# Reading a Helical Surface: Designing a Minibinder for a DUF3077 Protein

How does a small protein hold on to a surface built mostly from helices? The target here is a DUF3077 domain-containing protein from Salinicola. Its binding site offers long stretches of greasy side chains, chiefly leucine, phenylalanine, methionine and alanine, interrupted by charged and polar ones. A binder must therefore cover the greasy parts with matching bulk while placing its own charges where the target can answer them.

Target sequence: MSQNITQPSIITLMRAADFEQISLVTTTRTFSICMNHNSAIAFGLEAAISRAVDAGECDGNTLQQMHAGAQLLAERLRQQARDMEELTGTLAALQSKARSHE

Starting binder sequence: EDEEEDEGLSEEEKKLKKKLKGTLKILKKANSKKMRKITKDLIEILESPEFQEKIKKGELSKEEGDNLKDKLKKMMKINTKIVDQLEKVLNS

Co-folded model of the target and the binder:
């Protein structure tokens, strides 16, 4: 929330000029945290599925667990796809701006 | 297709396999042509001179960039393994 609405200060102007860089760092870090969490879910699910497949145990209880884990992962990957589109758009805009100086 | 070969499965197991088949379609979209392109574009941008200049300025660490690339590659690979394994479960 802006603190100095009544007059533009040199600090306000510098902050506006750096807004893209602040957004890049925040977006990248947030995405990395989400990727860590989603990665942990995916590795755990893969290990559980592989264990069941190797043991030949794909009965009803195991199928229910596989479905529940797969459904959770699918939901997480939908959000991850949205985040990836937003990050790609942000980074592409920065790349395009840099290239326009040539 | 006729599924009489699966008469040893309970009705609950048949329902679960059908639900899993539906969920598998959603998981395959994570490796879709669109998502592979987005992933490739992200990696190329993270490796570009423009992004490396941001790292040199200290605005992002080299480690943060490298870690993100690693996670993108590992996630795509592990999702492929999950899909392959689930297809084996559905076809067994």
């Amino acid at each position: 929330m802006s603190q100095n609405i009544t007059q533009p200060s040199i600090i306000t102007l510098m902050r506006a000029a750096d807004f893209e860089q602040i957004s890049l760092v925040t977006t990248t870090r947030t995405f990395s945290i989400c990727m860590n969490h989603n990665s942990a879910i995916a590795f755990g699910l893969e290990a559980a599925i592989s264990r069941a497949v190797d043991a030949g145990e794909c009965d009803g209880n195991t199928l229910q667990q596989m479905h529940a884990g797969a459904q959770l992962l699918a939901e997480r990957l939908r959000q991850q796809a949205r985040d990836m589109e937003e990050l790609t758009g942000t980074l592409a805009a920065l790349q395009s701006k840099a290239r326009s100086h040539e | 297709e006729d599924e009489e070969e699966d008469e040893g499965l309970s009705e609950e197991e048949k329902k679960l396999k059908k639900k899993l088949k539906g969920t598998l379609k959603i998981l395959k979209k994570a490796n879709s042509k669109k998502m592979r392109k987005i992933t490739k574009d992200l990696i190329e941008i993270l490796e570009s001179p423009e992004f490396q200049e941001k790292i040199k300025k200290g605005e992002l660490s080299k480690e943060e960039g490298d870690n993100l690339k690693d996670k993108l590659k590992k996630m795509m690979k592990i999702n492929t393994k999950i899909v392959d394994q689930l297809e084996k479960v559905l076809n067994s």

The binder is a minibinder of four helices. Helices 1 and 4 supply many of its contacts, and helices 2 and 3 and a loop supply the rest. Each design below tests a replacement on the baseline, meaning the best design so far. All structures and outcomes here are computed by a model; no experiment has measured them.

## 1. Asn79→Leu

On helix 4 of the binder, Asn79 lies near the target's Leu73 and Leu77. What happens when this polar side chain becomes a greasy one?

The design ranks better than the starting binder and becomes the new baseline. Asn79 makes only marginal contact with those two leucines, whereas Leu79 settles firmly against the target's Leu77. The binder's Met75 now reaches Leu77 as well. A likely reason is that a nonpolar side chain suits a leucine neighbor better than an amide does.

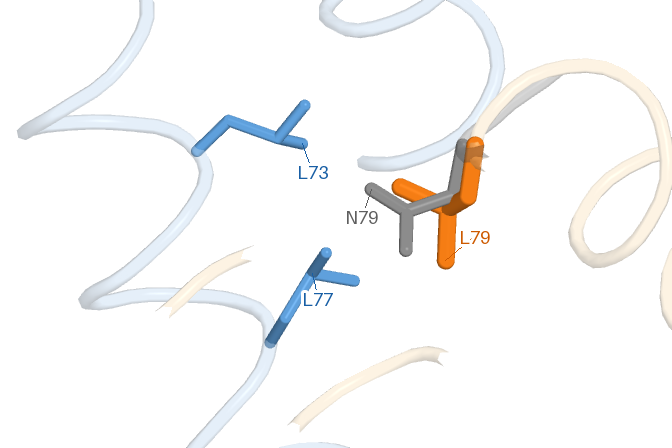
Asn79→Leu in close-up, with the old side chain gray, the new one orange and the target's Leu73 and Leu77 blue. Only one of the repeated predictions is pictured each time, with dashes for its possible hydrogen bonds; the text goes by what most predictions agree on, which may be fewer bonds.

## 2. Leu68→Ile

Leucine and isoleucine contain the same atoms, arranged differently. Does that matter at position 68, on helix 4, where the binder's leucine touches the target's Phe31, Ser32 and Met35?

The replacement is predicted to bind more tightly, so it is carried forward with Leu79. Ile68 keeps Phe31 and Ser32 but exchanges Met35 for Thr28. Elsewhere, the binder's Lys54 and the backbone of its Glu59 gain hydrogen bonds to the target's Gln21, while Lys34 loses its salt bridge with Glu85. Size and polarity barely change, so the branched shape may simply fit better here.

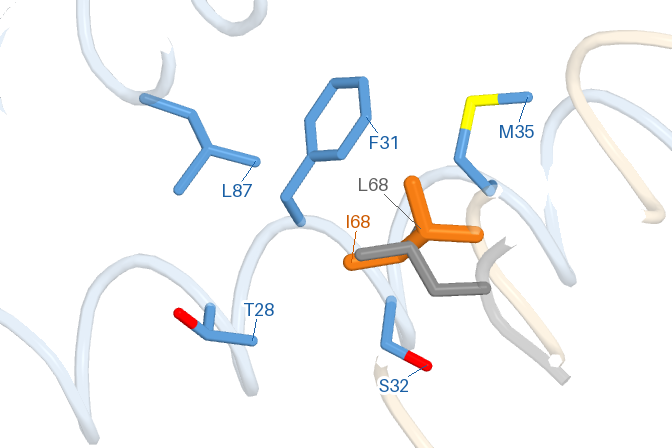
Leu68→Ile in close-up, with the target's Thr28, Phe31, Ser32, Met35 and Leu87.

## 3. Glu64→Asp

Glu64, on helix 4, forms a salt bridge with the target's Arg29 and also touches Ser32. Can a shorter acid do the same job?

It ranks about the same, and the baseline stays as it is. Asp64 keeps the salt bridge and both contacts, and adds a hydrogen bond to the target's Ser32. Nearby, the binder's Leu72 loses its contact with Phe31. The negative charge is probably what matters most here, and both side chains carry it.

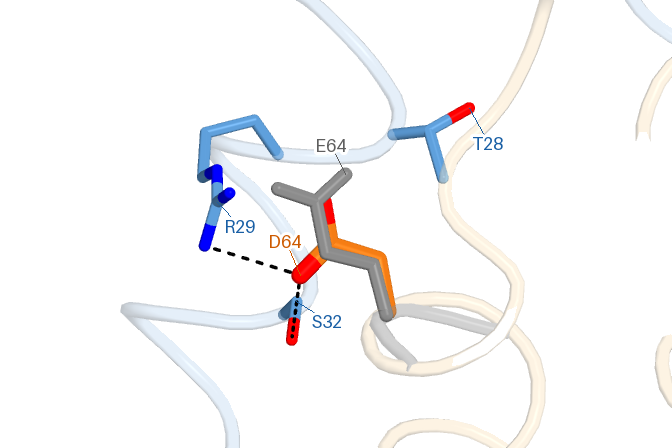
Glu64→Asp in close-up, with the target's Thr28, Arg29 and Ser32.

## 4. Glu50→Lys

Helix 3 of the binder places Glu50 beside the target's Gln95 and Arg99. What follows from reversing its charge?

This design is predicted to bind much more weakly, and the baseline is kept. Glu50 forms a salt bridge with Arg99; Lys50 has none and only grazes Gln95 and Ala98. The binder's Phe51 also loses its contact with Leu91, and the hydrogen bond from the Glu59 backbone to Gln21 disappears. Two positive charges, lysine and the target's arginine, would be expected to repel each other.

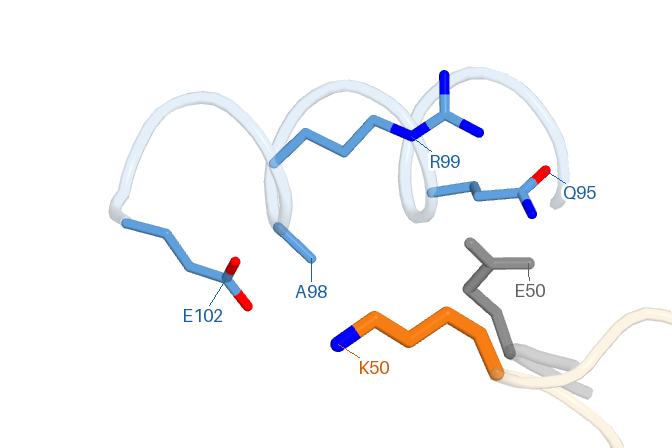
Glu50→Lys in close-up, with the target's Gln95, Ala98, Arg99 and Glu102.

## 5. Lys74→Val

Lys74, on helix 4, rests against the target's Phe43. Would a short, greasy side chain make a better partner for that ring?

The prediction shows essentially no change in rank, so Lys74 stays in the baseline. Val74 touches Phe43 just as the lysine does. Around it, the binder's Met75 gains Ser39 and Ile78 loses Glu46. The contact with Phe43 seems to be available to either side chain, which may be why the swap matters so little.

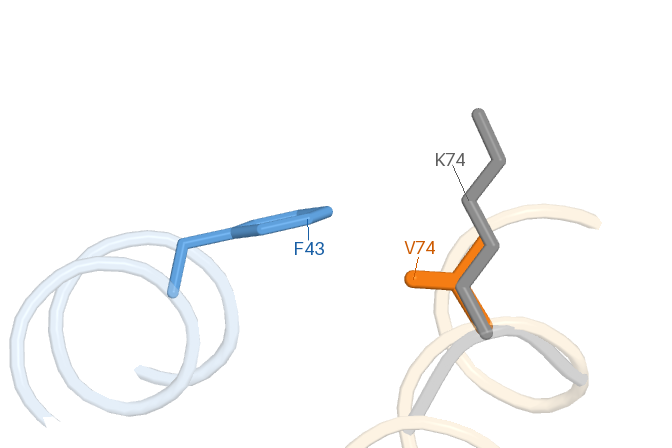
Lys74→Val in close-up, with the target's Phe43.

## 6. Glu59→Ala

In the loop before helix 4, Glu59 meets the target through its backbone, which hydrogen-bonds to Gln21. If the backbone does the work, is the side chain dispensable?

The design ranks worse than the baseline and is not carried forward. The backbone of Ala59 bonds to the target's Arg29 instead of Gln21. Other binder contacts go too: Lys54 with Gln21, Leu60 with Leu24, and Glu64's packing against Arg29. Since the Glu59 side chain has no modelled contact of its own in the baseline, the contacts show what shifts but not why.

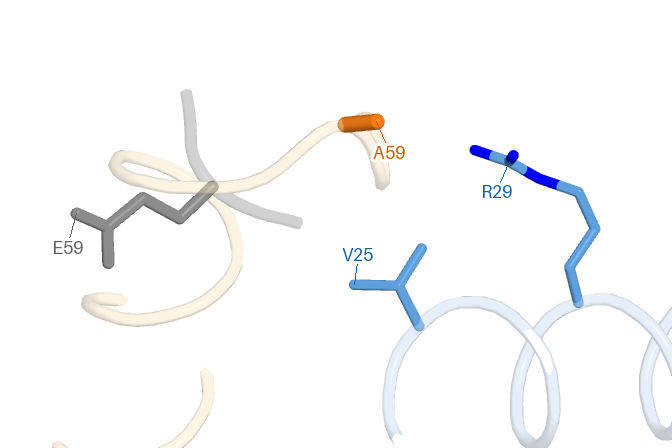
Glu59→Ala in close-up, with the old binder laid onto the new pose and the target's Val25 and Arg29.

## 7. Glu50→Tyr

Return to position 50 on helix 3, where the baseline's Glu50 pairs with the target's Arg99. What if the replacement is a neutral aromatic side chain?

Tyr50 ranks about the same as Glu50, leaving the baseline unchanged. The salt bridge with Arg99 is gone, but the ring rests on the target's Leu94, Gln95 and Ala98. Packing by the larger side chain may make up for the lost charge pair. Compared with Lys50, this suggests that a positive charge does more harm here than the mere absence of a negative one.

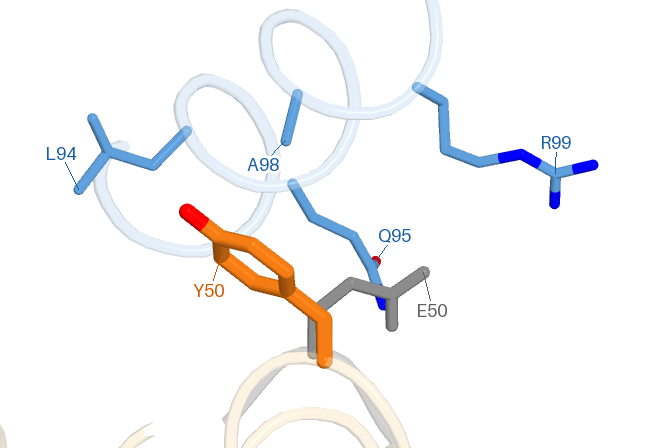
Glu50→Tyr in close-up, with the target's Leu94, Gln95, Ala98 and Arg99.

## 8. Leu27→Asn

Leu27 sits on helix 1, against the target's Leu73 and Ala74. Can a polar side chain take its place?

Asn27 is predicted to bind more weakly, so Leu27 remains. The whole binder adopts a different pose, in which Asn27 lies near the target's Met84, Leu87 and Leu91 and hydrogen-bonds to Thr88. That new bond does not rescue the design's rank. The probable cause is that asparagine is too polar for the greasy spot that leucine fills.

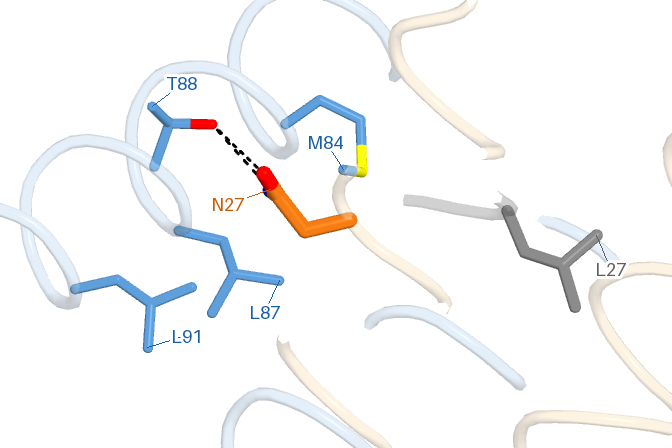
Leu27→Asn in close-up, with the old binder laid onto the new pose and the target's Met84, Leu87, Thr88 and Leu91.

## 9. Ile68→Glu

The baseline's Ile68, on helix 4, touches the target's Thr28, Phe31 and Ser32. How does a negative charge fare at this spot?

It ranks worse, and Ile68 is retained. The binder moves to a different pose, where Glu68 has little more than a passing contact with the target's Leu91. All three of the isoleucine's contacts are lost. A charged side chain is a poor match for Phe31, which may be why the original arrangement is abandoned.

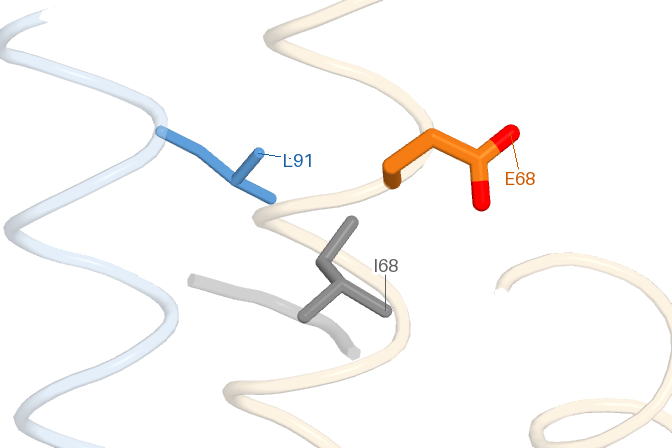
Ile68→Glu in close-up, with the old binder laid onto the new pose and the target's Leu91.

## 10. Ile78→Lys

Ile78, on helix 4, covers the target's Ala42 and Phe43 and also touches the acidic Glu46. Is that acid an invitation to place a lysine?

The replacement is predicted to bind much more weakly, and the baseline stands. Lys78 does form a salt bridge with Glu46, and it keeps its contact with Ala42, but it loses Phe43. The binder's Thr23 also loses its hydrogen bond to His67. The new charge pair seems not to repay the cost of putting a charged side chain where a greasy one was.

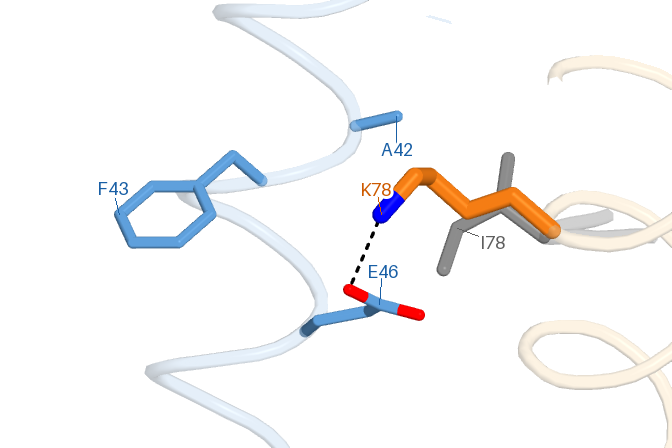
Ile78→Lys in close-up, with the target's Ala42, Phe43 and Glu46.

## 11. Leu72→Val

On helix 4, Leu72 reaches three target residues: Phe31, Met35 and Met84. Does it matter if the side chain is one carbon shorter?

The design ranks far worse than the baseline, which keeps its leucine. Val72 touches Met35 alone, giving up Phe31 and Met84. Farther off, the Glu59 backbone loses its bond to Gln21, and Glu64 no longer packs against Arg29. Valine is greasy too, so lost reach is a more likely explanation than polarity.

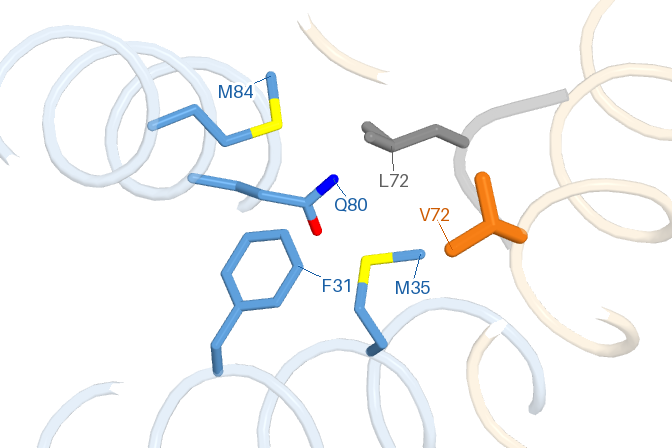
Leu72→Val in close-up, with the target's Phe31, Met35, Gln80 and Met84.

## 12. Ile68→Tyr

Position 68 faces the target's Phe31, with Thr28 and Ser32 alongside. Would an aromatic ring be a good companion for that phenylalanine?

Tyr68 is predicted to bind much more weakly, so isoleucine holds its place. The model does not settle on a trustworthy placement for this design, which leaves no new contacts to interpret. Tyrosine is considerably larger than isoleucine, and the space beside these residues may not accommodate it.

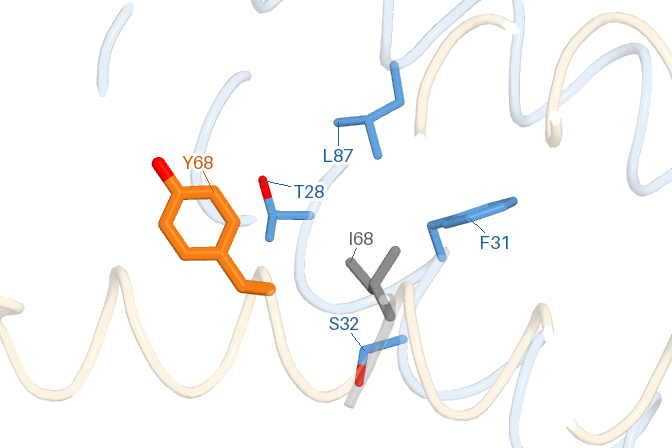
Ile68→Tyr in close-up, with the variant laid onto the baseline's pose and the target's Thr28, Phe31, Ser32 and Leu87.

## 13. Lys74→Gln

Here is position 74 once more, where the baseline's lysine lies against the target's Phe43. What does a neutral but polar side chain do?

The two rank about the same, and the baseline does not change. Gln74 makes only faint contact with the target's Ser39 and Phe43, less than the lysine makes with Phe43. Together with the result for Val74, this suggests that the interface depends little on this side chain.

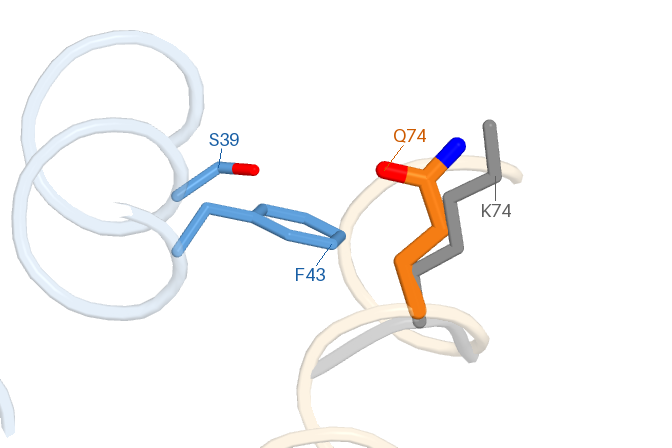
Lys74→Gln in close-up, with the target's Ser39 and Phe43.

## 14. Met75→Phe

Met75, on helix 4, touches the target's Asn38, Ala42 and Leu77. Could a phenylalanine cover more of this surface?

It does cover more, yet the design ranks far worse and is set aside. Phe75 keeps all three contacts and adds Met35, Ser39, Leu73 and Gln80. Meanwhile the binder's Ile26 loses Ala74, Lys54 loses its hydrogen bond to Gln21, and Glu64 loses its packing on Arg29. The rigid ring may fit less comfortably than flexible methionine, though the contacts alone do not explain so large a drop.

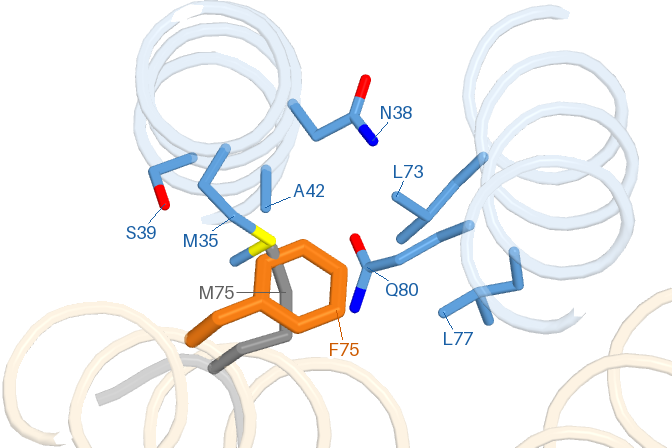
Met75→Phe in close-up, with the target's Met35, Asn38, Ser39, Ala42, Leu73, Leu77 and Gln80.

## 15. Met75→Tyr

Tyrosine is a phenylalanine with a hydroxyl group. With polar Asn38 nearby on the target, how does it do in place of Met75?

This replacement is also predicted to bind much more weakly, and the methionine stays. No reliable pose emerges, so there is no new set of contacts to compare. As with Phe75, a rigid aromatic ring may be a poor substitute for methionine's flexible chain.

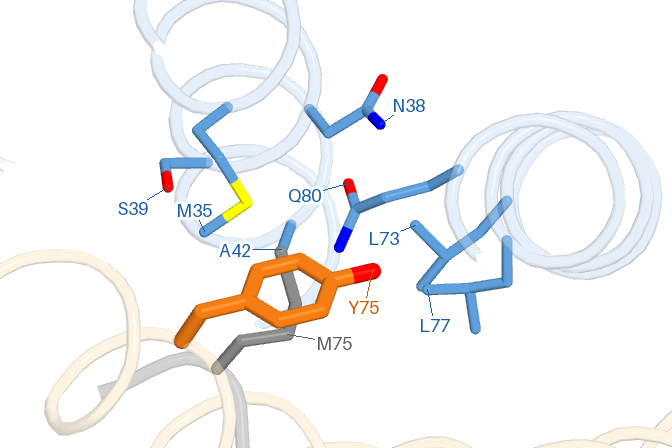
Met75→Tyr in close-up, with the target's Met35, Asn38, Ser39, Ala42, Leu73, Leu77 and Gln80.

## 16. Leu27→Trp

Leu27, on helix 1, packs against the target's Leu73 and Ala74. If grease suits this place, does a much larger greasy side chain suit it more?

Trp27 ranks far worse, and the baseline keeps Leu27. The binder takes up a different pose, with the tryptophan against the target's Met35 and its contacts with Leu73 and Ala74 gone. Sheer size is the likely obstacle: tryptophan is much bulkier than leucine.

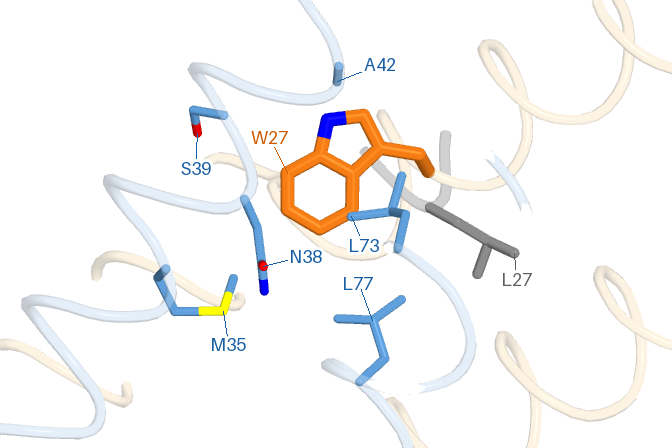
Leu27→Trp in close-up, with the old binder laid onto the new pose and the target's Met35, Asn38, Ser39, Ala42, Leu73 and Leu77.

## 17. Glu13→Ile

Near the start of helix 1, the side chain of Glu13 hydrogen-bonds to the backbone of the target's Gly60 and packs on Gly60 and Leu63. Is a greasy side chain a fair exchange?

The design is predicted to bind much more weakly, so Glu13 stays. Ile13 retains Leu63 but loses Gly60 entirely, and the pose shifts. At the far end of the site, both hydrogen bonds to Gln21 vanish. Isoleucine's side chain cannot form hydrogen bonds, which plausibly accounts for part of the loss.

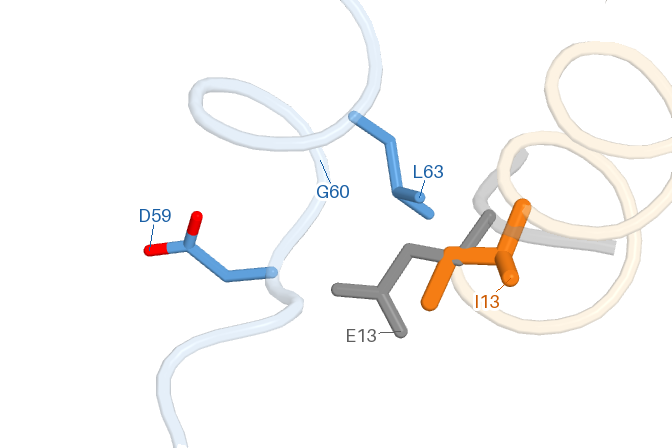
Glu13→Ile in close-up, with the target's Asp59, Gly60 and Leu63.

## 18. Ile82→Val

Ile82, late in helix 4, touches the target's Ala42, Leu45 and Glu46. Can it spare a single carbon?

Val82 ranks far worse than the baseline, which therefore keeps isoleucine. Leu45 and Glu46 are still touched, but Ala42 is not. The binder's Glu64 also loses its packing on Arg29 and Ser32. The smaller side chain probably fills the space less well, although one lost contact at this position seems modest beside so large an effect.

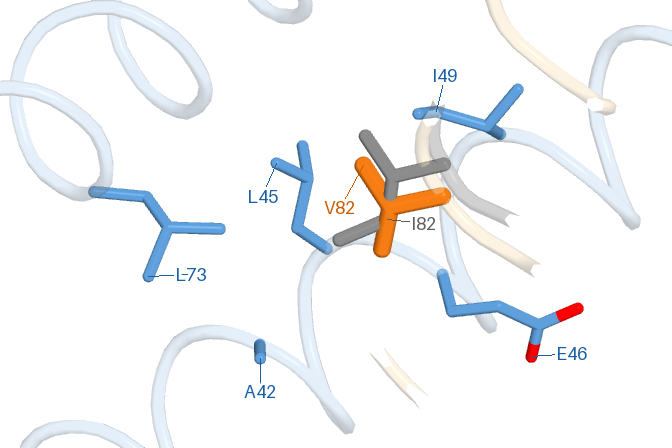
Ile82→Val in close-up, with the target's Ala42, Leu45, Glu46, Ile49 and Leu73.

## What this target wants from a binder

The best design overall is the starting binder with Asn79→Leu and Leu68→Ile, and it is predicted to bind far more tightly than the start.

Final binder sequence: EDEEEDEGLSEEEKKLKKKLKGTLKILKKANSKKMRKITKDLIEILESPEFQEKIKKGELSKEEGDNIKDKLKKMMKILTKIVDQLEKVLNS

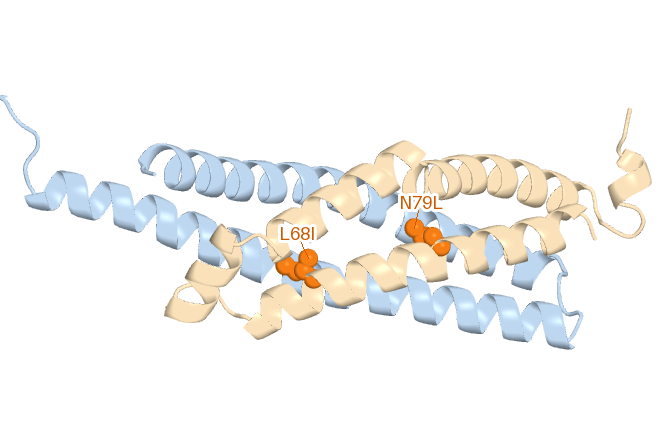
The whole final complex, with the target pale blue, the binder pale orange and the side chains that differ from the start shown as orange spheres.

What do the predictions favor? Above all, a greasy and closely fitted helix 4. Position 68 favors isoleucine over leucine, and both rank above glutamate and tyrosine. Positions 72 and 82 favor their full-length leucine and isoleucine, since valine costs much at each. Position 78 favors isoleucine over lysine, even with the target's Glu46 in reach. Position 75 favors methionine over either aromatic ring tried, for reasons the contacts leave partly open. Position 79 favors leucine, which meets the target's Leu77.

On helix 1, position 27 favors leucine, neither polar like asparagine nor bulky like tryptophan. Position 13 favors glutamate, which can hydrogen-bond to the backbone at Gly60.

Charge matters at the edges. Near the target's Arg99, position 50 accepts glutamate or tyrosine but not lysine. Near Arg29, position 64 accepts either acid, though no uncharged side chain is tested there. In the loop, glutamate at position 59 ranks above alanine, for reasons that remain unclear. Position 74 is tolerant: lysine, valine and glutamine rank alike.

What, then, should a designer avoid? The predictions warn against burying charge in the greasy surface, trimming side chains that already fit, and assuming that a larger side chain or an extra contact must help. Phe75 touches more of the target than Met75 and Lys78 gains a salt bridge, yet both rank far worse.